# Shaping a minibinder for a fungal ketoreductase

The target is a ketoreductase (KR) domain-containing protein from the Eurotiomycetidae fungi, and the sequence used here may be just one domain of it. Its site combines helices, a short strand and neighbouring loops.

Target sequence: MRFAVSGNAAFTGGAGMLALASARALLEHGLAGLALLDLPAALEKGDSAITTLRQDFPAAKIVTFPCDVTDAQGMNTIAQQVRDQLGSVNILCCFAGMVNCVAAEDLAIEQWRRVIDVNTTGSWIAAQAFGRYHPCHLFPER

Starting minibinder, 74 residues: DDKFIVIFFDREYIKKVLKEYKKAKKKGGKINKKERKKLAKLFKSSVSVKEFDDDDDEIEAILEILFEVVKLLS

Backbone model:
């Protein structure tokens, strides 16, 4: 193995095509645990691919959480639940906006505000929620 | 383990990487060394990484893995 990855990761937009391919790659390189966060409909649509991922990596802990990245309070709750199940999270990948981007190259103008909200606010919300209880991510003024 | 790595994927930059990869692949199914270097540089500029420790080679390993995934998906 040319590169090794260790620890546990959380993915926003985790049921999307890019996220699941990235999850497989990280698991192949040693990732121990993975939390896939996405909207309920996306998790349902991706269920067979996630099931295959669990079958292919039976030693890894793979959990899913229904999640709207724009809900800051909900994200804080989910981050704690992920920590409870995996023990720690040392890698956070924010795919939420990118999943929509790959699948919806024909962005309508009425949807662009939601894309900006997911890409910017949602990523910040996730980073704060997962960083808040990580030992090395203390931000006194924030 | 004291490190916390955050990776943000920028939609527009990843879209550019995929377009450049498809264009290079279409020309003969193989991407030469120079084209591969260009694509890797474009991919790394399209991903934002936040970390408290700048000298961690793990970030580079994760980015190399994710770049291979992007190549496979196109």

Every structure and outcome below is computed, and none has been tested at the bench. Each design is compared with the reference, the best design so far. The first reference is the starting binder, which has no reliably predicted placement on the target.

## 1. Lys3Leu/Ile7Val/Glu58Asp

Problem: What does Lys3Leu/Ile7Val/Glu58Asp do, removing a charge from the binder's opening loop and shortening side chains in strand 1 and helix 3?

Solution: It is predicted to weaken binding. Neither binder can be placed with confidence, so no contact explains the loss.

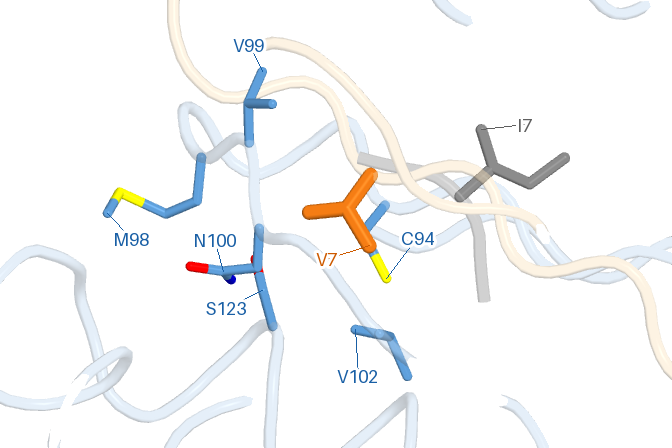
Ile7Val with the old binder laid onto the new pose, showing the old side chain in gray, the new in orange and target residues, including Cys94, Met98 and Ser123, in blue. Only one of the repeated predictions is pictured each time, with dashes for its possible hydrogen bonds; the text follows the consensus of the predictions, so the two can differ.

## 2. Phe8Leu/Phe52Ile/Leu73Tyr

Problem: Phe8Leu/Phe52Ile/Leu73Tyr removes aromatic rings from strand 1 and a loop, and adds one to helix 3. Does it matter?

Solution: Predicted affinity stays about the same. The binder still lacks a settled position, and the reference stands.

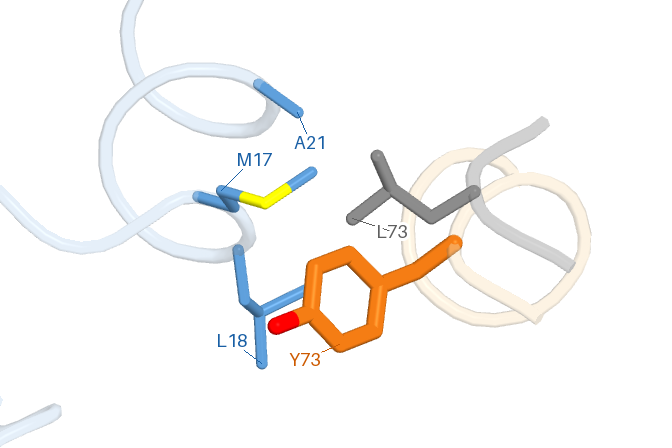
Leu73Tyr with target Met17, Leu18 and Ala21.

## 3. Phe9Leu/Lys15Met/Phe52Leu/Val69Leu

Problem: How does the binder take Phe9Leu/Lys15Met/Phe52Leu/Val69Leu, which places flexible, nonpolar side chains in strand 1, helix 1, a loop and helix 3?

Solution: The set is predicted to be harmful. Without a trustworthy arrangement of the two chains, the cause remains open.

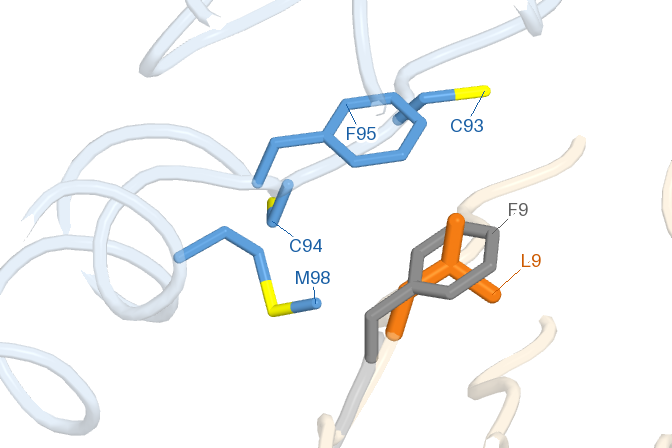
Phe9Leu with target Cys93, Cys94, Phe95 and Met98.

## 4. Ile7Glu/Phe8Gln/Glu58Asp/Leu73Ile

Problem: Ile7Glu/Phe8Gln/Glu58Asp/Leu73Ile makes strand 1 more polar and alters helix 3 conservatively. Which way does the prediction move?

Solution: Predicted affinity is lower. Losing two hydrophobic strand residues may be costly, but there are no dependable contacts to confirm that.

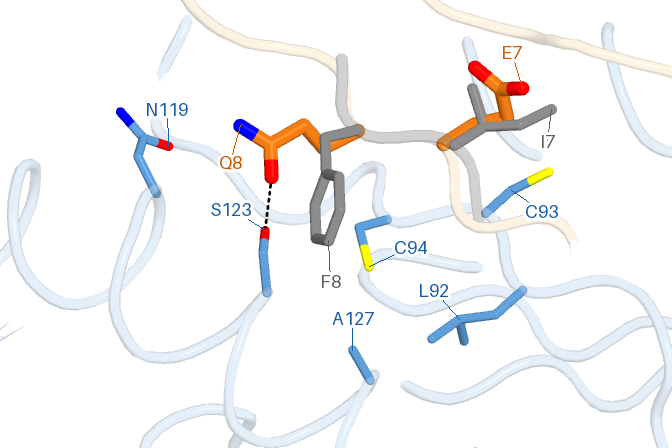
Phe8Gln and Ile7Glu with target residues including Leu92, Cys94 and Ser123.

## 5. Val6Thr

Problem: Val6Thr replaces a methyl group with a hydroxyl in strand 1. What follows?

Solution: Predicted binding hardly changes, and the placement remains uncertain. Both residues are β-branched and suit a strand, which may explain the tie. The starting binder remains the reference.

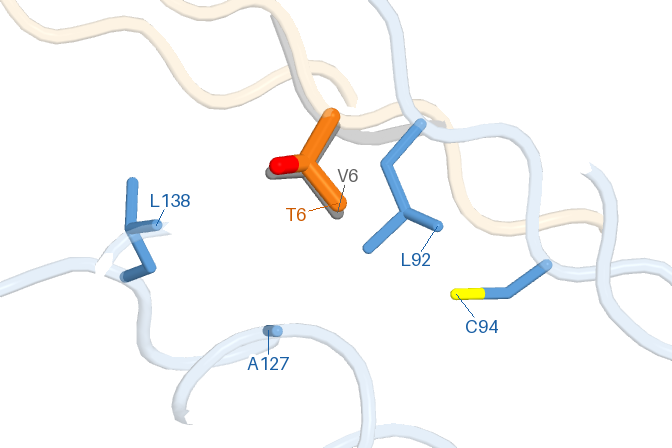
Val6Thr with target Leu92, Cys94, Ala127 and Leu138.

## 6. Phe4Leu/Phe52Thr/Val69Ala

Problem: What happens when Phe4Leu/Phe52Thr/Val69Ala shrinks two loop residues and one in helix 3?

Solution: The combination is predicted to strengthen binding and becomes the reference. The binder now has a defined position. Its Leu4 nestles against target Val89, Asn90, Ile91 and Phe130, its Thr52 meets target His134 and Leu138, and its Ala69 lies against target Ala21 and Ser22.

Alanine lets helices approach closely, and leucine may fit where a rigid ring does not. Since the three mutations arrive together, none can take the credit alone.

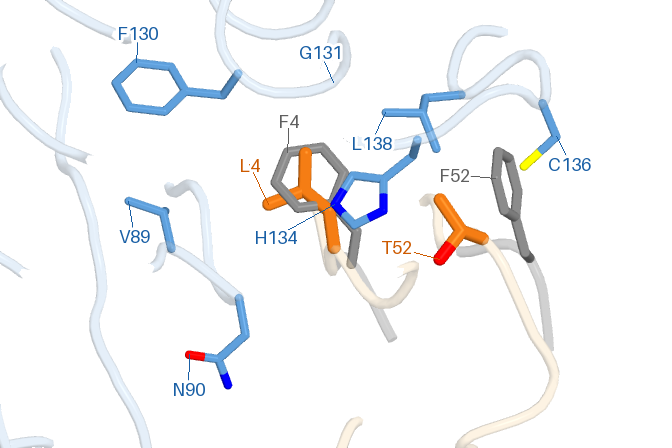
Phe4Leu and Phe52Thr with target residues including Val89, Phe130, His134 and Leu138.

## 7. Glu68Asp

Problem: Glu68Asp keeps a negative charge on helix 3 but shortens its reach. Is there an effect?

Solution: The mutation is predicted to be harmless, though it offers no gain. Neither side chain holds a consistent contact with the target in this design, and Glu68 stays.

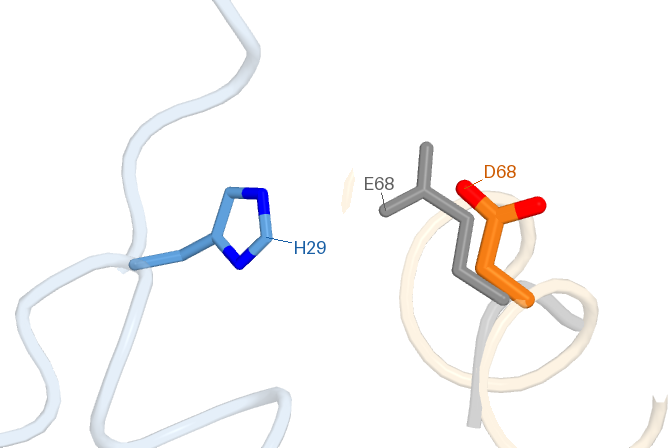
Glu68Asp with target His29.

## 8. Lys3Leu/Ile5Phe/Arg11Lys/Ile62Val

Problem: Lys3Leu/Ile5Phe/Arg11Lys/Ile62Val alters the opening loop, strand 1, helix 1 and helix 3. How does this design fare?

Solution: Predicted affinity is far lower, and the binder loses its defined position. In the reference, binder Ile5 forms backbone hydrogen bonds with target Asn90 and Leu92, while Lys3 only grazes target Val89 and Asn90. Binder Arg11 rests on target Asn100, and Ile62 on target Ile91.

A bulky ring at position 5 might disturb the strand pairing, and valine at 62 might loosen the packing, but these effects cannot be separated.

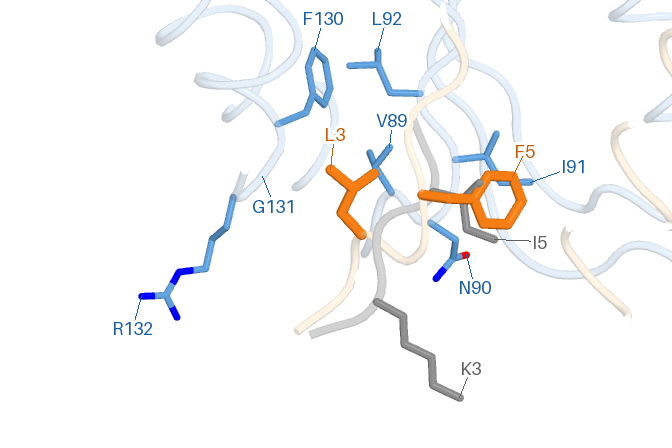
Ile5Phe and Lys3Leu with target residues including Val89, Asn90, Leu92 and Phe130.

## 9. Phe8Tyr

Problem: What comes of adding a hydroxyl to a strand 1 ring with Phe8Tyr?

Solution: Predicted affinity is essentially unchanged. Either ring sits against target Cys94 and Ser123, suggesting that the hydroxyl is accommodated but adds little. The reference keeps Phe8.

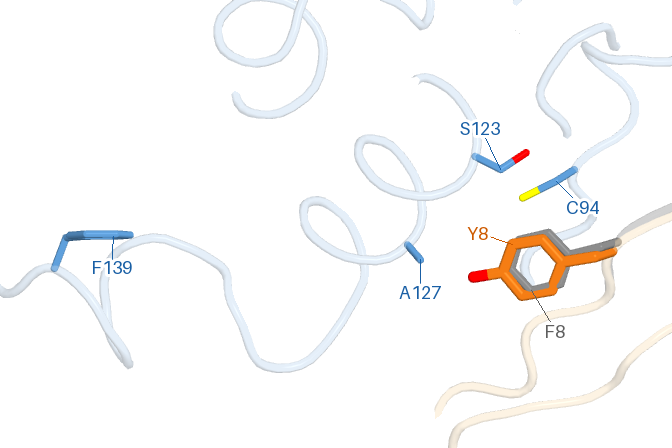
Phe8Tyr with target Cys94, Ser123, Ala127 and Phe139.

## 10. Glu51Pro

Problem: Glu51Pro exchanges a flexible acid for proline in a binder loop. What would you expect?

Solution: It is predicted to boost binding and is carried forward. Glu51 only brushes target Leu138, and Pro51 makes no lasting contact, but elsewhere binder Phe9 gains contact with target Leu18. Proline restricts the backbone, so the benefit may come indirectly from a stiffer loop.

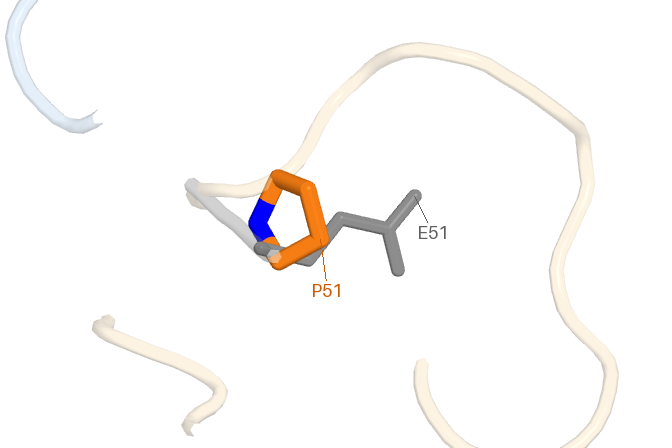
Glu51Pro, with no target residue near enough to be drawn.

## 11. Lys50Ile

Problem: Next door, in strand 2, Lys50Ile swaps a positive charge for a branched hydrocarbon. What is the result?

Solution: Predicted affinity is higher, making this the reference. The contacts do not explain why: Lys50's faint touch on target Leu138 disappears, as does the contact between binder Phe9 and target Leu18. Isoleucine's preference for strands may steady the binder's own fold.

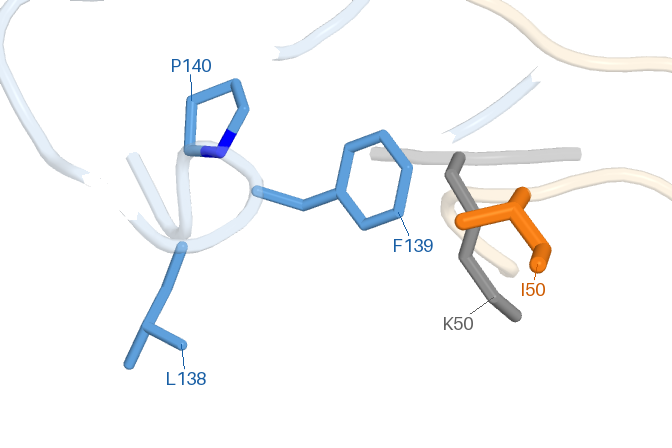
Lys50Ile with target Leu138, Phe139 and Pro140.

## 12. Asp1Ser/Arg11Met/Arg36Tyr/Glu64Asn

Problem: Asp1Ser/Arg11Met/Arg36Tyr/Glu64Asn removes a charged side chain from the first position and from each helix. How does the design respond?

Solution: The set is predicted to be helpful, and all four mutations are kept. Binder Arg11 lies against target Met98, whereas Met11 reaches both Met98 and Leu18, nonpolar partners well suited to methionine. Position 64 touches target Phe3 before and after, and positions 1 and 36 have no persistent contact. Met11 is thus a plausible contributor, although it is not tested alone.

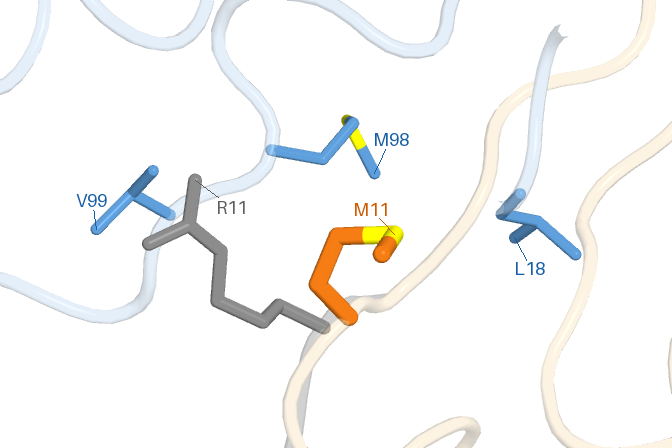
Arg11Met with target Leu18, Met98 and Val99.

## 13. Glu68Asp

Problem: What does Glu68Asp do in helix 3 of the present reference?

Solution: Here it is predicted to diminish binding and is dropped. Binder Glu68 now forms a hydrogen bond to target His29, which the shorter aspartate does not make. Binder Ile65 also loses target Val5, although Phe9 gains a backbone hydrogen bond with target Cys94.

Design 7 has no steady bond to His29 to lose, which probably explains why the same mutation is neutral there.

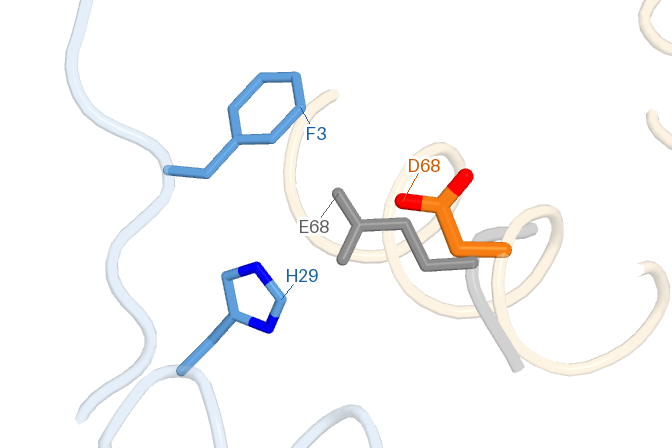
Glu68Asp with target Phe3 and His29.

## 14. Ile65Ser

Problem: Ile65Ser puts a small polar residue in place of a hydrophobic one in helix 3. What happens?

Solution: Predicted affinity holds about level, and the reference is unchanged. Ile65 touches target Phe3, Val5, Ala25, Leu26 and His29, of which serine retains only His29. The binder also loses Ala61's contact with target Phe3 and Glu68's bond to His29.

In exchange, binder Glu58 gains a hydrogen bond to target Asn90, and Ile62 reaches target Val5. These adjustments may offset the losses.

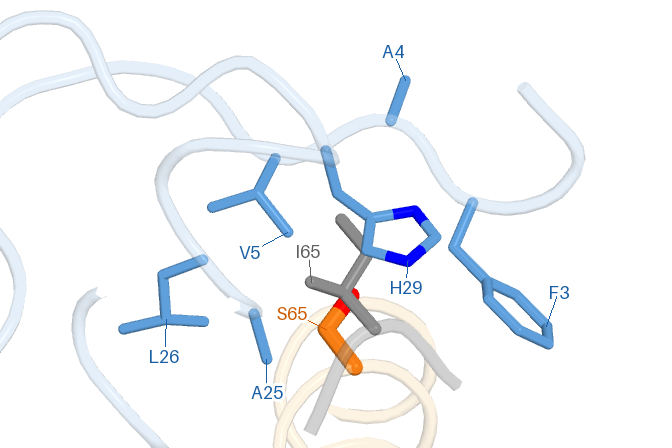
Ile65Ser with target residues including Phe3, Val5, Leu26 and His29.

## 15. Ile5Phe/Glu68Tyr/Ala69Asp

Problem: Ile5Phe/Glu68Tyr/Ala69Asp adds rings to strand 1 and helix 3 and moves a negative charge one position along. Where does that lead?

Solution: It is predicted to weaken binding greatly and is discarded. The binder shifts, though Phe5 preserves the backbone bonds to target Asn90 and Leu92. Tyr68 lacks the bond to target His29. Asp69 leaves target Ala21 and Ser22 for Ala25 and sits near target Glu28, where like charges probably repel.

Binder Leu73 loses target Met17, Leu18 and Ala21, and new contacts from Val6 to target Ala127 and Leu72 to target Leu18 apparently do not compensate. The lost contacts point to helix 3 without singling out one mutation.

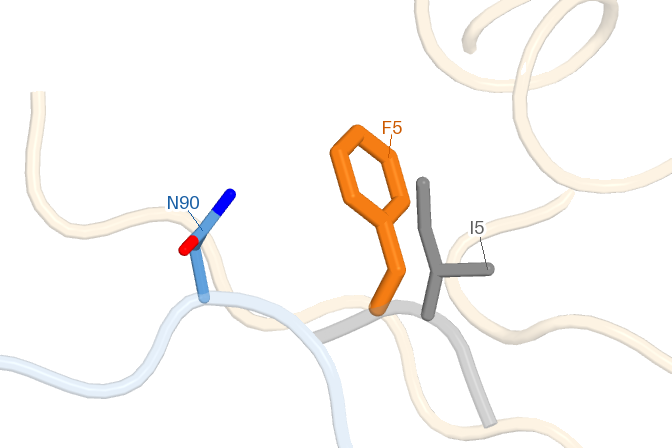
Ile5Phe with target Asn90.

## 16. Ile14Thr

Problem: Does Ile14Thr, a smaller and more polar residue in helix 1, change the prediction?

Solution: It is predicted to be harmless but is not adopted. Both side chains touch target Leu18. Binder Phe9 gains contact with Leu18 and a backbone bond to target Cys94, and Met11 reaches target Phe95, yet these additions bring no clear advantage.

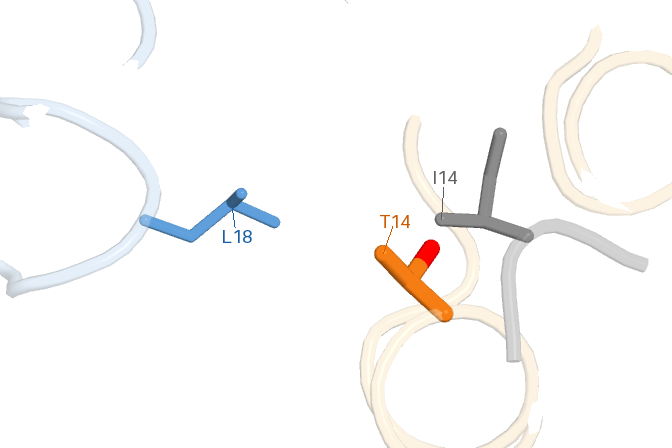
Ile14Thr with target Leu18.

## What the target asks of a binder

The best overall is design 12, with a confidently modelled interface and far higher predicted affinity than the start. It carries Asp1Ser/Phe4Leu/Arg11Met/Arg36Tyr/Lys50Ile/Glu51Pro/Phe52Thr/Glu64Asn/Val69Ala.

Final sequence: SDKLIVIFFDMEYIKKVLKEYKKAKKKGGKINKKEYKKLAKLFKSSVSVIPTDDDDDEIEAILNILFEAVKLLS

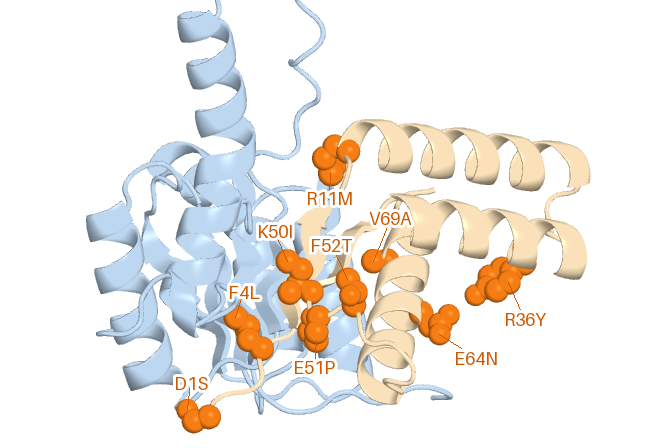
The whole final complex, with the target pale blue, the binder pale orange and side chains that differ from the start as orange spheres.

The predictions favor a binder that pairs a strand with the target's own, through backbone bonds from binder Ile5 and Ile7 to target Asn90, Leu92 and Cys94. Hydrophobic binder residues surround this pairing: Leu4 beside target Ile91 and Phe130, rings at 8 and 9 along target Cys93 to Phe95, and Met11 against target Leu18 and Met98.

Helix 3 supplies the other main surface. The favored version has a small Ala69 against target Ala21 and Ser22, a Glu68 long enough to reach target His29, and a nonpolar Leu73 by target Met17 and Leu18. Outside the direct contacts, the predictions favor Ile50 and Pro51, perhaps for rigidity. They also tolerate Tyr8, Thr14 or Ser65 individually.

They argue against shortening Glu68 once it bonds to His29. With less certainty, because these mutations only appear alongside others, they also disfavor phenylalanine at 5, polar residues at both 7 and 8, and a bulky or acidic residue at 69.